# Fitting a nanobody to a YARHG domain

Our starting design is a 124-residue nanobody, set against a largely helical face of a YARHG domain-containing protein from Methyloligella. Every structure and change in binding here comes from prediction, not measurement.

The target: MRLSATILGLGLAFGGAALSATPAAAYTCGELWWLRNQIYHANGYCFKTRNAINTFGNAGCLYDNANSMPMSTTDRDAVATIKQQERYQGCR

The starting nanobody: QVQLVESGGSLVQPGGSLRLSCAASGRTASIFDMGWFRQAPGKEREFVAAISLFFGSTNYADSAKGRFTLSRDNTKNTVYLQMNSLKPDDTAVYYCAAGPLLRGSADWKDADYWGQGTQVTVSS

Predicted complex (target, then binder):
Amino acid sequence: MRLSATILGLGLAFGGAALSATPAAAYTCGELWWLRNQIYHANGYCFKTRNAINTFGNAGCLYDNANSMPMSTTDRDAVATIKQQERYQGCR
Amino acid sequence: QVQLVESGGSLVQPGGSLRLSCAASGRTASIFDMGWFRQAPGKEREFVAAISLFFGSTNYADSAKGRFTLSRDNTKNTVYLQMNSLKPDDTAVYYCAAGPLLRGSADWKDADYWGQGTQVTVSS
Repeated sequence: MRLSATILGLGLAFGGAALSATPAAAYTCGELWWLRNQIYHANGYCFKTRNAINTFGNAGCLYDNANSMPMSTTDRDAVATIKQQERYQGCR
Repeated sequence: QVQLVESGGSLVQPGGSLRLSCAASGRTASIFDMGWFRQAPGKEREFVAAISLFFGSTNYADSAKGRFTLSRDNTKNTVYLQMNSLKPDDTAVYYCAAGPLLRGSADWKDADYWGQGTQVTVSS
């Protein structure tokens, strides 16, 4: 039986590095959401949800579809990293 | 794109203090964390501390808690690691790191940018 990431919280066999890597506490889900959408905002995304519009605004936005935004490789990778962390810590 | 330049590494006696600096230059729009890792000879690189550039919160490895303080100069794109009560076990090359998340990932390899390192030696 493989010990999964769910057992990492139990302090088994993974050692101190795994415990110090329990990075789920480094950012809240709201903070991760903000960071990800800050990248979209900086790239000219026209937000569709009320929460994102209220937080960032749509003034001067350029793109209605995230897939059509000319994001740099760095920005695409940052979004992917944040999404991965959101999944890891159970954010919606 | 983004360059990180460390400074401040030196030889100090046990119990001494050092302040490391890391200046970031270039395009930093997707850099949300900056921090420090270290690598002693024959050991794996390990996380030391990270700061959230937008939220100001800090995270420290257990070995650094209570002795090291990470801070940011908002006007210079520079972070500082104040290291107090230094021990021989703190001897390592200290690397500045930056990326979208340093401690928000299960794998510290997610840092996108690394400095060249600055040597800290604590004589025993």

Numbering runs sequentially along each chain, without an antibody scheme. In CDR1, the binder's S30 hydrogen-bonds to target D75, and F32 rests on hydrophobic side chains. Binder D33 and S52 hold target Y27, CDR2's F54 and F55 cover target W34 and L35, and CDR3's P100 and L101 lie along the helix bearing target T81. This is our first baseline, the best design so far, on which each new design is built.

## 1. Positions 30 and 55

We change S to Y at position 30 and F to W at position 55. The serine bonds to target D75, and the phenylalanine touches target Y27, E31, W34 and L35. Following these substitutions, the predicted complex is far less stable. No reliable placement emerges, so crowding by the larger rings is only a guess.

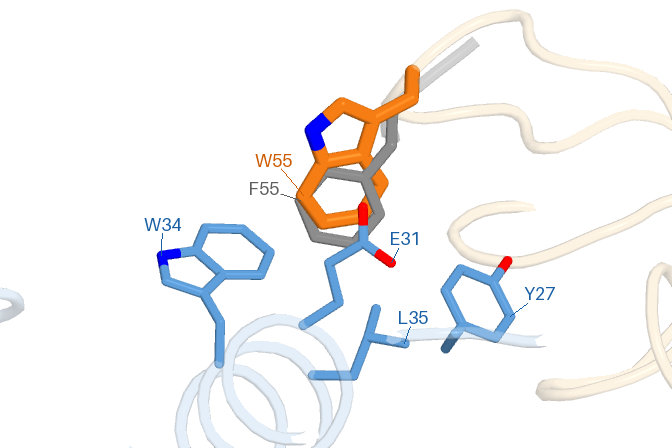
F to W at position 55 beside target Y27, E31, W34 and L35, with the old side chain gray, the new one orange and target residues blue. Each close-up shows one of several predicted models, with close polar atoms joined by dashes; some don't hold up in repeat predictions, and the text doesn't count them.

## 2. Positions 32 and 55

Next come F to L at position 32, which touches target L35, I39 and I82, and F to P at position 55. With these introduced, predicted affinity falls sharply. The leucine misses I82, the proline makes no lasting contact, and the binder shifts, losing S52's hold on target Y27. Proline probably cannot cover the surface the ring did.

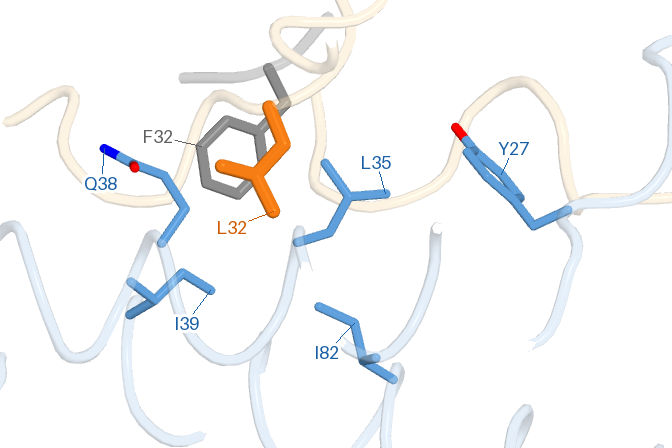
F to L at position 32, with target Y27, L35, Q38, I39 and I82.

## 3. Positions 32 and 110

Now we try F to V at position 32, against that same hydrophobic patch, and D to N at position 110, a CDR3 residue without steady contact. This binder should bind more avidly, and it becomes the baseline.

The valine touches only target L35, and the asparagine grazes T81. But the binder resettles: its A29 meets target I39 and makes a backbone hydrogen bond to Q38, while its S30 nestles against D75. A smaller side chain may let CDR1 sit closer, though removing a charge could also matter.

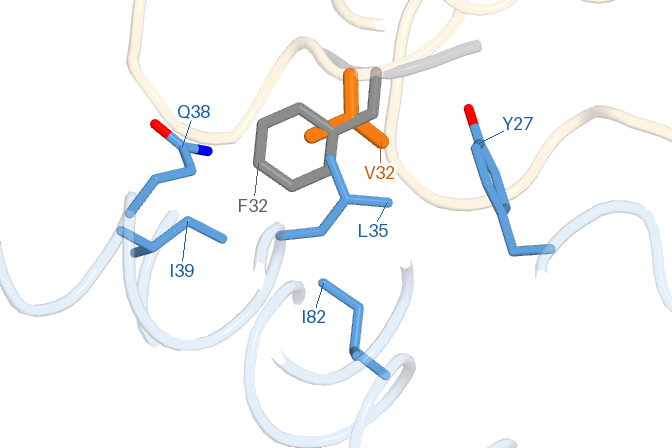
F to V at position 32, with target Y27, L35, Q38, I39 and I82.

## 4. Positions 30 and 101

Take S to R at position 30, beside target D75, and L to I at position 101, which touches target Y27, L32, T81, I82 and Q85. Introduce these and you get a steep decline in predicted binding. The arginine forms a salt bridge with D75, but the hydrogen bonds there vanish, the binder moves, and its A29 loses its contacts. The isoleucine misses target L32. Apparently a salt bridge cannot repay the lost fit.

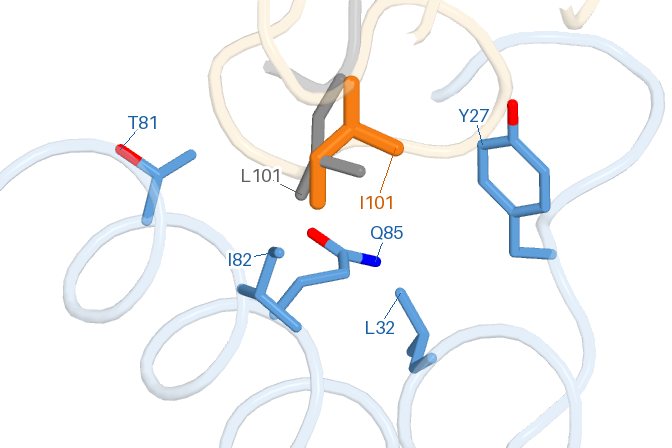
L to I at position 101, with target Y27, L32, T81, I82 and Q85.

## 5. Positions 52 and 54

Here we have S to L at position 52, which hydrogen-bonds to target Y27, and F to W at position 54, which touches target W34, L35 and Q38. The modelled complex is much less stable. Tryptophan keeps those partners, and leucine reaches target E31 and L35 but cannot supply the hydrogen bond. Binder F55 also leaves Y27, suggesting that added bulk disturbs CDR2, despite new bonds elsewhere.

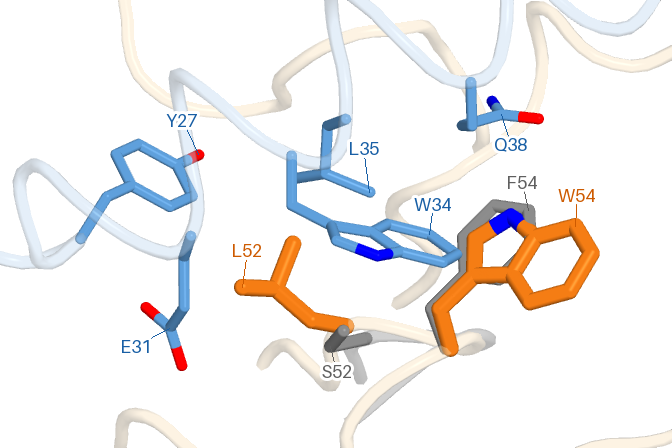
F to W at position 54 and S to L at position 52, with target Y27, E31, W34, L35 and Q38.

## 6. Positions 33 and 52

We pair D to K at position 33 with S to L at position 52. Both original residues hydrogen-bond to target Y27. Predicted affinity drops a long way, and the binder finds no dependable orientation. Plausibly, that tyrosine needs its short polar partners.

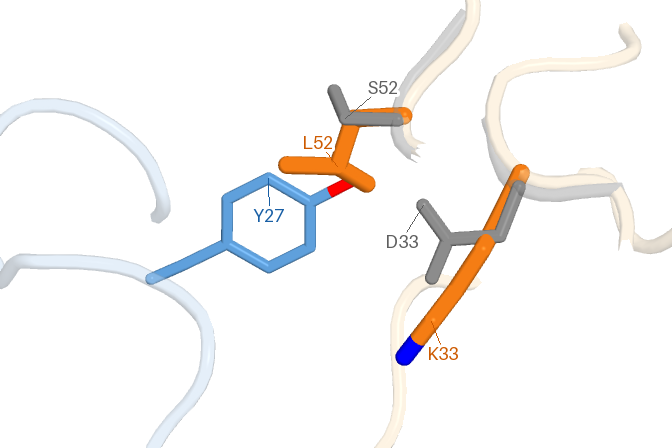
S to L at position 52 and D to K at position 33 near target Y27, with the variant overlaid on the earlier pose.

## 7. Positions 32 and 33

The substitutions are V to L at position 32, touching target L35, and D to S at position 33, bonded to target Y27. This binder should bind far less avidly. Its position is uncertain, so contacts offer no explanation, though serine may be too short to replace the aspartate.

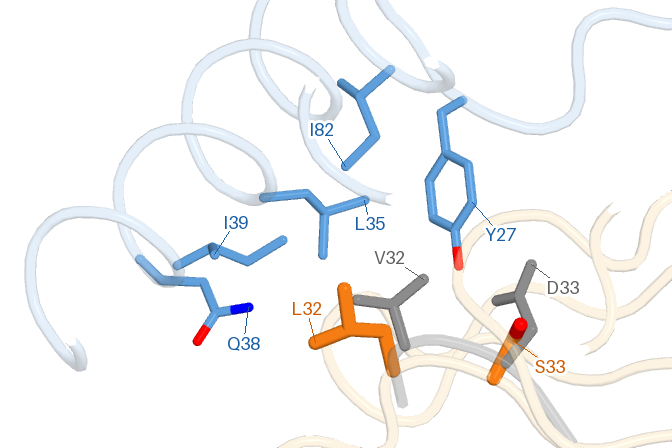
V to L at position 32 and D to S at position 33, overlaid on the earlier pose, with target Y27, L35, Q38, I39 and I82.

## 8. Positions 54 and 55

Consider F to H at position 54 and F to N at position 55, the rings covering target W34 and L35. Introduce these and you get a large decline in computed binding. Histidine keeps only W34, asparagine hydrogen-bonds to target E31, and binder S52 releases Y27. Neither new residue covers L35, so polar groups seem a poor exchange here.

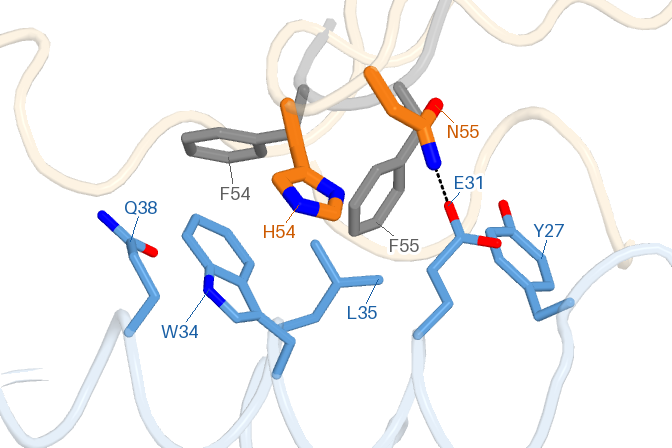
F to H at position 54 and F to N at position 55, with target Y27, E31, W34, L35 and Q38.

## 9. Positions 55 and 113

We make F to L at position 55, in that CDR2 pair, and Y to L at position 113, which brushes target T74. Following these, the predicted complex is far less stable. Binder L55 keeps the ring's partners, while L113 makes no steady contact. Binder S52 loses its bond to target Y27, and L101 leaves target L32. Touching the same residues need not mean fitting equally well.

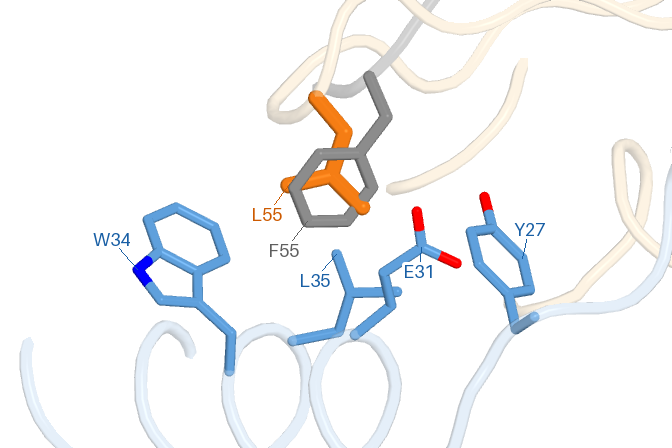
F to L at position 55, with target Y27, E31, W34 and L35.

## 10. Positions 54 and 100

Now it is F to L at position 54, over target W34, L35 and Q38, and P to E at position 100, against target A78 and T81. With these introduced, predicted affinity falls steeply. No trustworthy arrangement results. Burying a charge beside A78 could be costly, as could losing the ring.

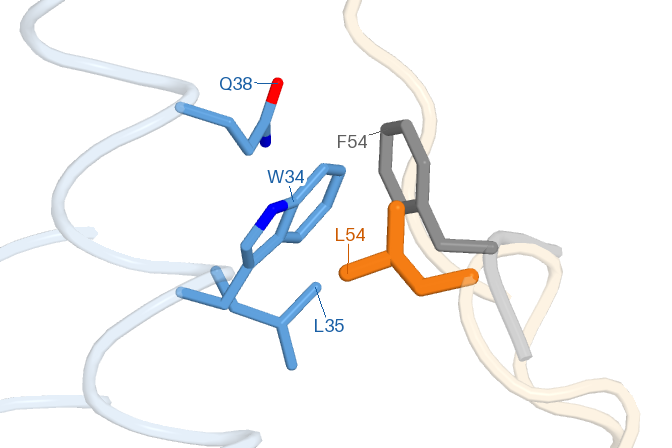
F to L at position 54, overlaid on the earlier pose, with target W34, L35 and Q38.

## 11. Positions 101 and 103

We try L to E at position 101, between target Y27 and I82, and R to K at position 103, which touches Y27 and bonds to target A26's backbone. This binder should bind much less avidly. Glutamate merely skims Y27 and T81, while lysine keeps Y27 without the backbone bond. The likeliest cost is putting charge into a largely hydrophobic site.

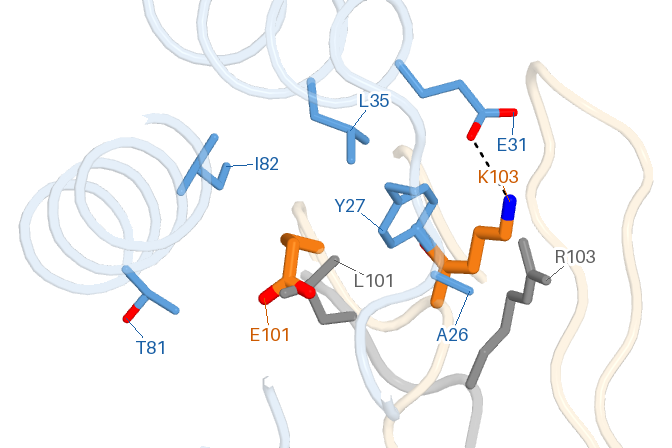
L to E at position 101 and R to K at position 103, with the old binder overlaid on the new pose, near target A26, Y27, E31, L35, T81 and I82.

## 12. Positions 103 and 110

Next are R to L at position 103, beside target A26 and Y27, and N to K at position 110, grazing target T81. Introduce these and you get essentially no shift in predicted binding, so the baseline stays. Leucine lies against A26 and Y27, lysine finds no regular partner, and binder L101 loses target L32. The arginine's hydrogen bond appears dispensable.

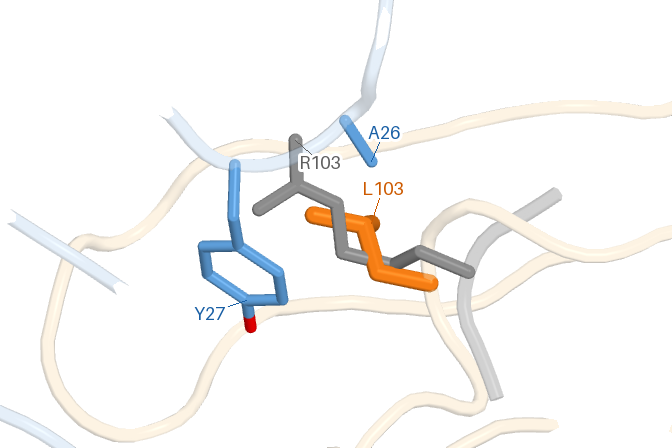
R to L at position 103, with target A26 and Y27.

## 13. Positions 30 and 31

We change S to G at position 30, bonded to target D75 through side chain and backbone, and I to V at position 31, which lacks steady contact. The modelled complex is more stable, and we carry both forward. Glycine keeps the backbone bond, valine brushes target T74, and binder R103 leaves Y27. The contacts don't explain the gain, though smaller residues may ease the loop's fit.

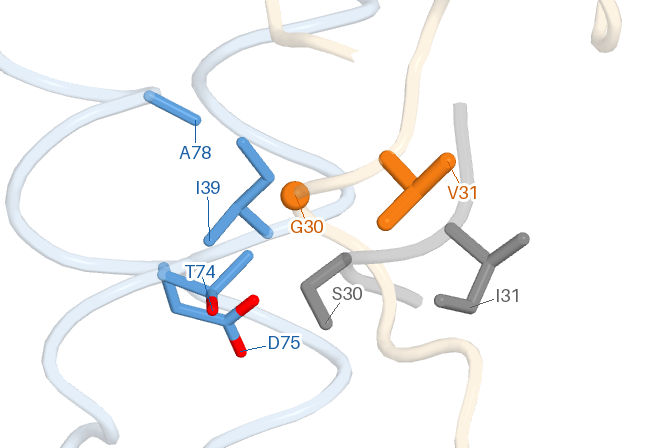
S to G at position 30 and I to V at position 31, with target I39, T74, D75 and A78.

## 14. Positions 100 and 105

Here come P to V at position 100, on target A78 and T81, and S to P at position 105, without a steady partner. With these introduced, predicted affinity rises, giving a new baseline. Valine additionally reaches target I82, and binder R103 regains Y27. Fuller hydrophobic contact probably helps, although the new proline, itself making no lasting contact, might stiffen CDR3.

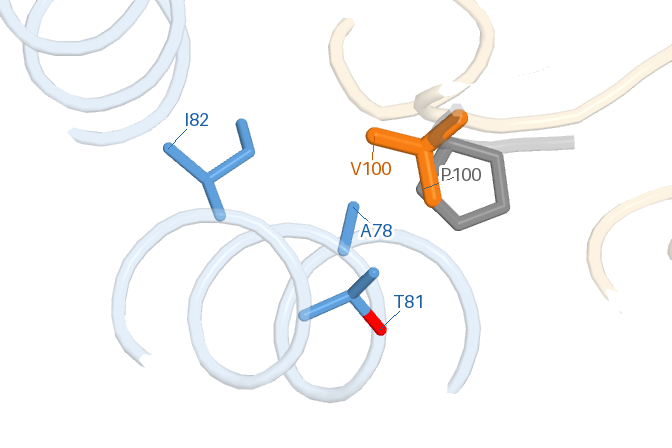
P to V at position 100, with target A78, T81 and I82.

## 15. Positions 55 and 103

We combine F to I at position 55, spanning target Y27 to L35, with R to L at position 103, now touching target A25 and Y27 and bonded to A25's backbone. This binder should bind less avidly. Isoleucine misses target W34, and leucine settles on A26 and Y27. Since that leucine seemed tolerated earlier, suspicion falls on the missing ring.

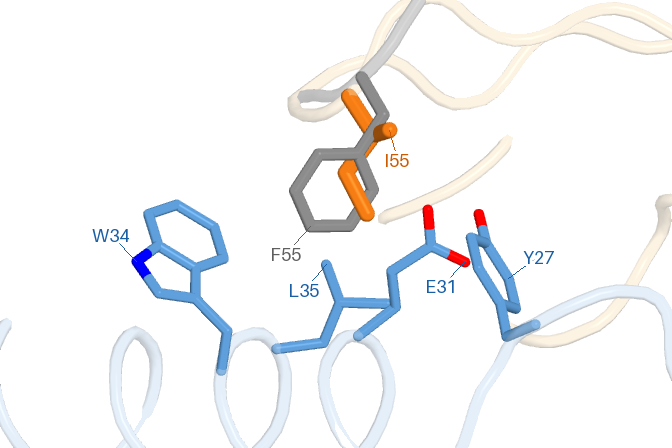
F to I at position 55, with target Y27, E31, W34 and L35.

## 16. Positions 29 and 55

Take A to S at position 29, which touches target I39 and bonds to Q38, and F to W at position 55, over target W34 and its neighbors. Introduce these and you get a large decline in predicted binding. Serine keeps Q38 but trades I39 for a bond to target D75, which binder T28 loses. Tryptophan retains the old partners. Either lost hydrophobic contact or extra bulk could be responsible.

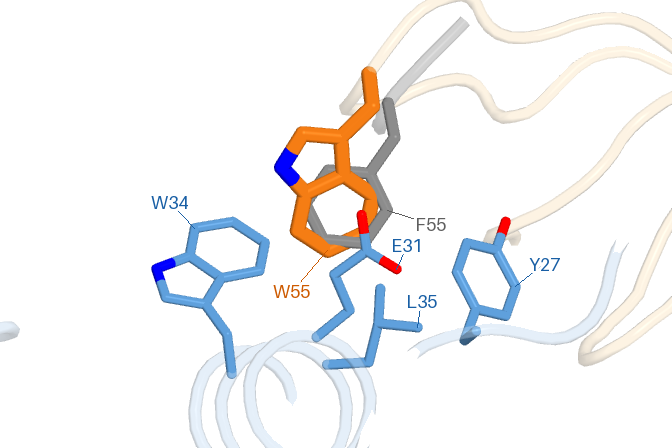
F to W at position 55, with target Y27, E31, W34 and L35.

## 17. Positions 55 and 101

We make F to S at position 55 and L to Q at position 101, whose original side chains both touch target Y27 and neighboring hydrophobic surfaces. Following these, the predicted complex is far less stable. The binder cannot be placed with any certainty, plausibly because both anchors have turned polar.

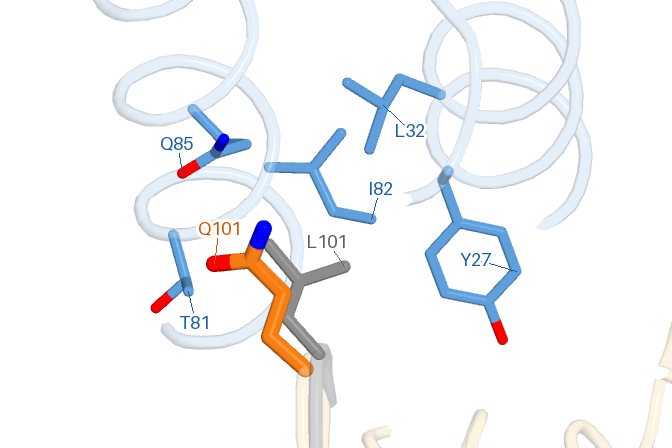
L to Q at position 101, overlaid on the earlier pose, with target Y27, L32, T81, I82 and Q85.

## What this target wants

The best is design 14, which carries the substitutions from designs 3, 13 and 14. It is predicted to bind far better than the start, with a confidently modelled interface.

Its sequence: QVQLVESGGSLVQPGGSLRLSCAASGRTAGVVDMGWFRQAPGKEREFVAAISLFFGSTNYADSAKGRFTLSRDNTKNTVYLQMNSLKPDDTAVYYCAAGVLLRGPADWKNADYWGQGTQVTVSS

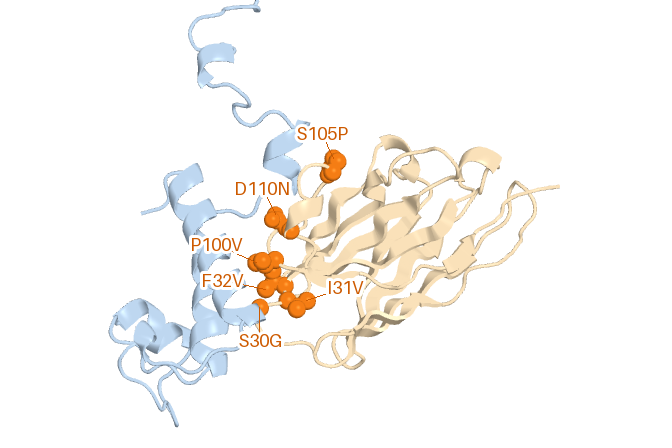
The final complex, with the target pale blue, the binder pale orange and side chains that differ from the start as orange spheres.

Substitutions always came in pairs, so individual preferences are inferences. The predictions favor phenylalanine at binder positions 54 and 55, over target W34 and L35, and leucine at 101, reaching from target Y27 to I82, with valine beside it at 100. They favor short polar partners for target Y27, namely binder D33 and S52. In CDR1 they favor small residues, A29, G30 and V32, with backbone hydrogen bonds to target Q38 and D75. Binder positions 103 and 110 look more forgiving.

They disfavor bulk at binder positions 30 and 52, charge at 100 and 101, and replacing either CDR2 ring, even with tryptophan or leucine. A new hydrogen bond or salt bridge seems not to compensate for disturbing that close hydrophobic fit.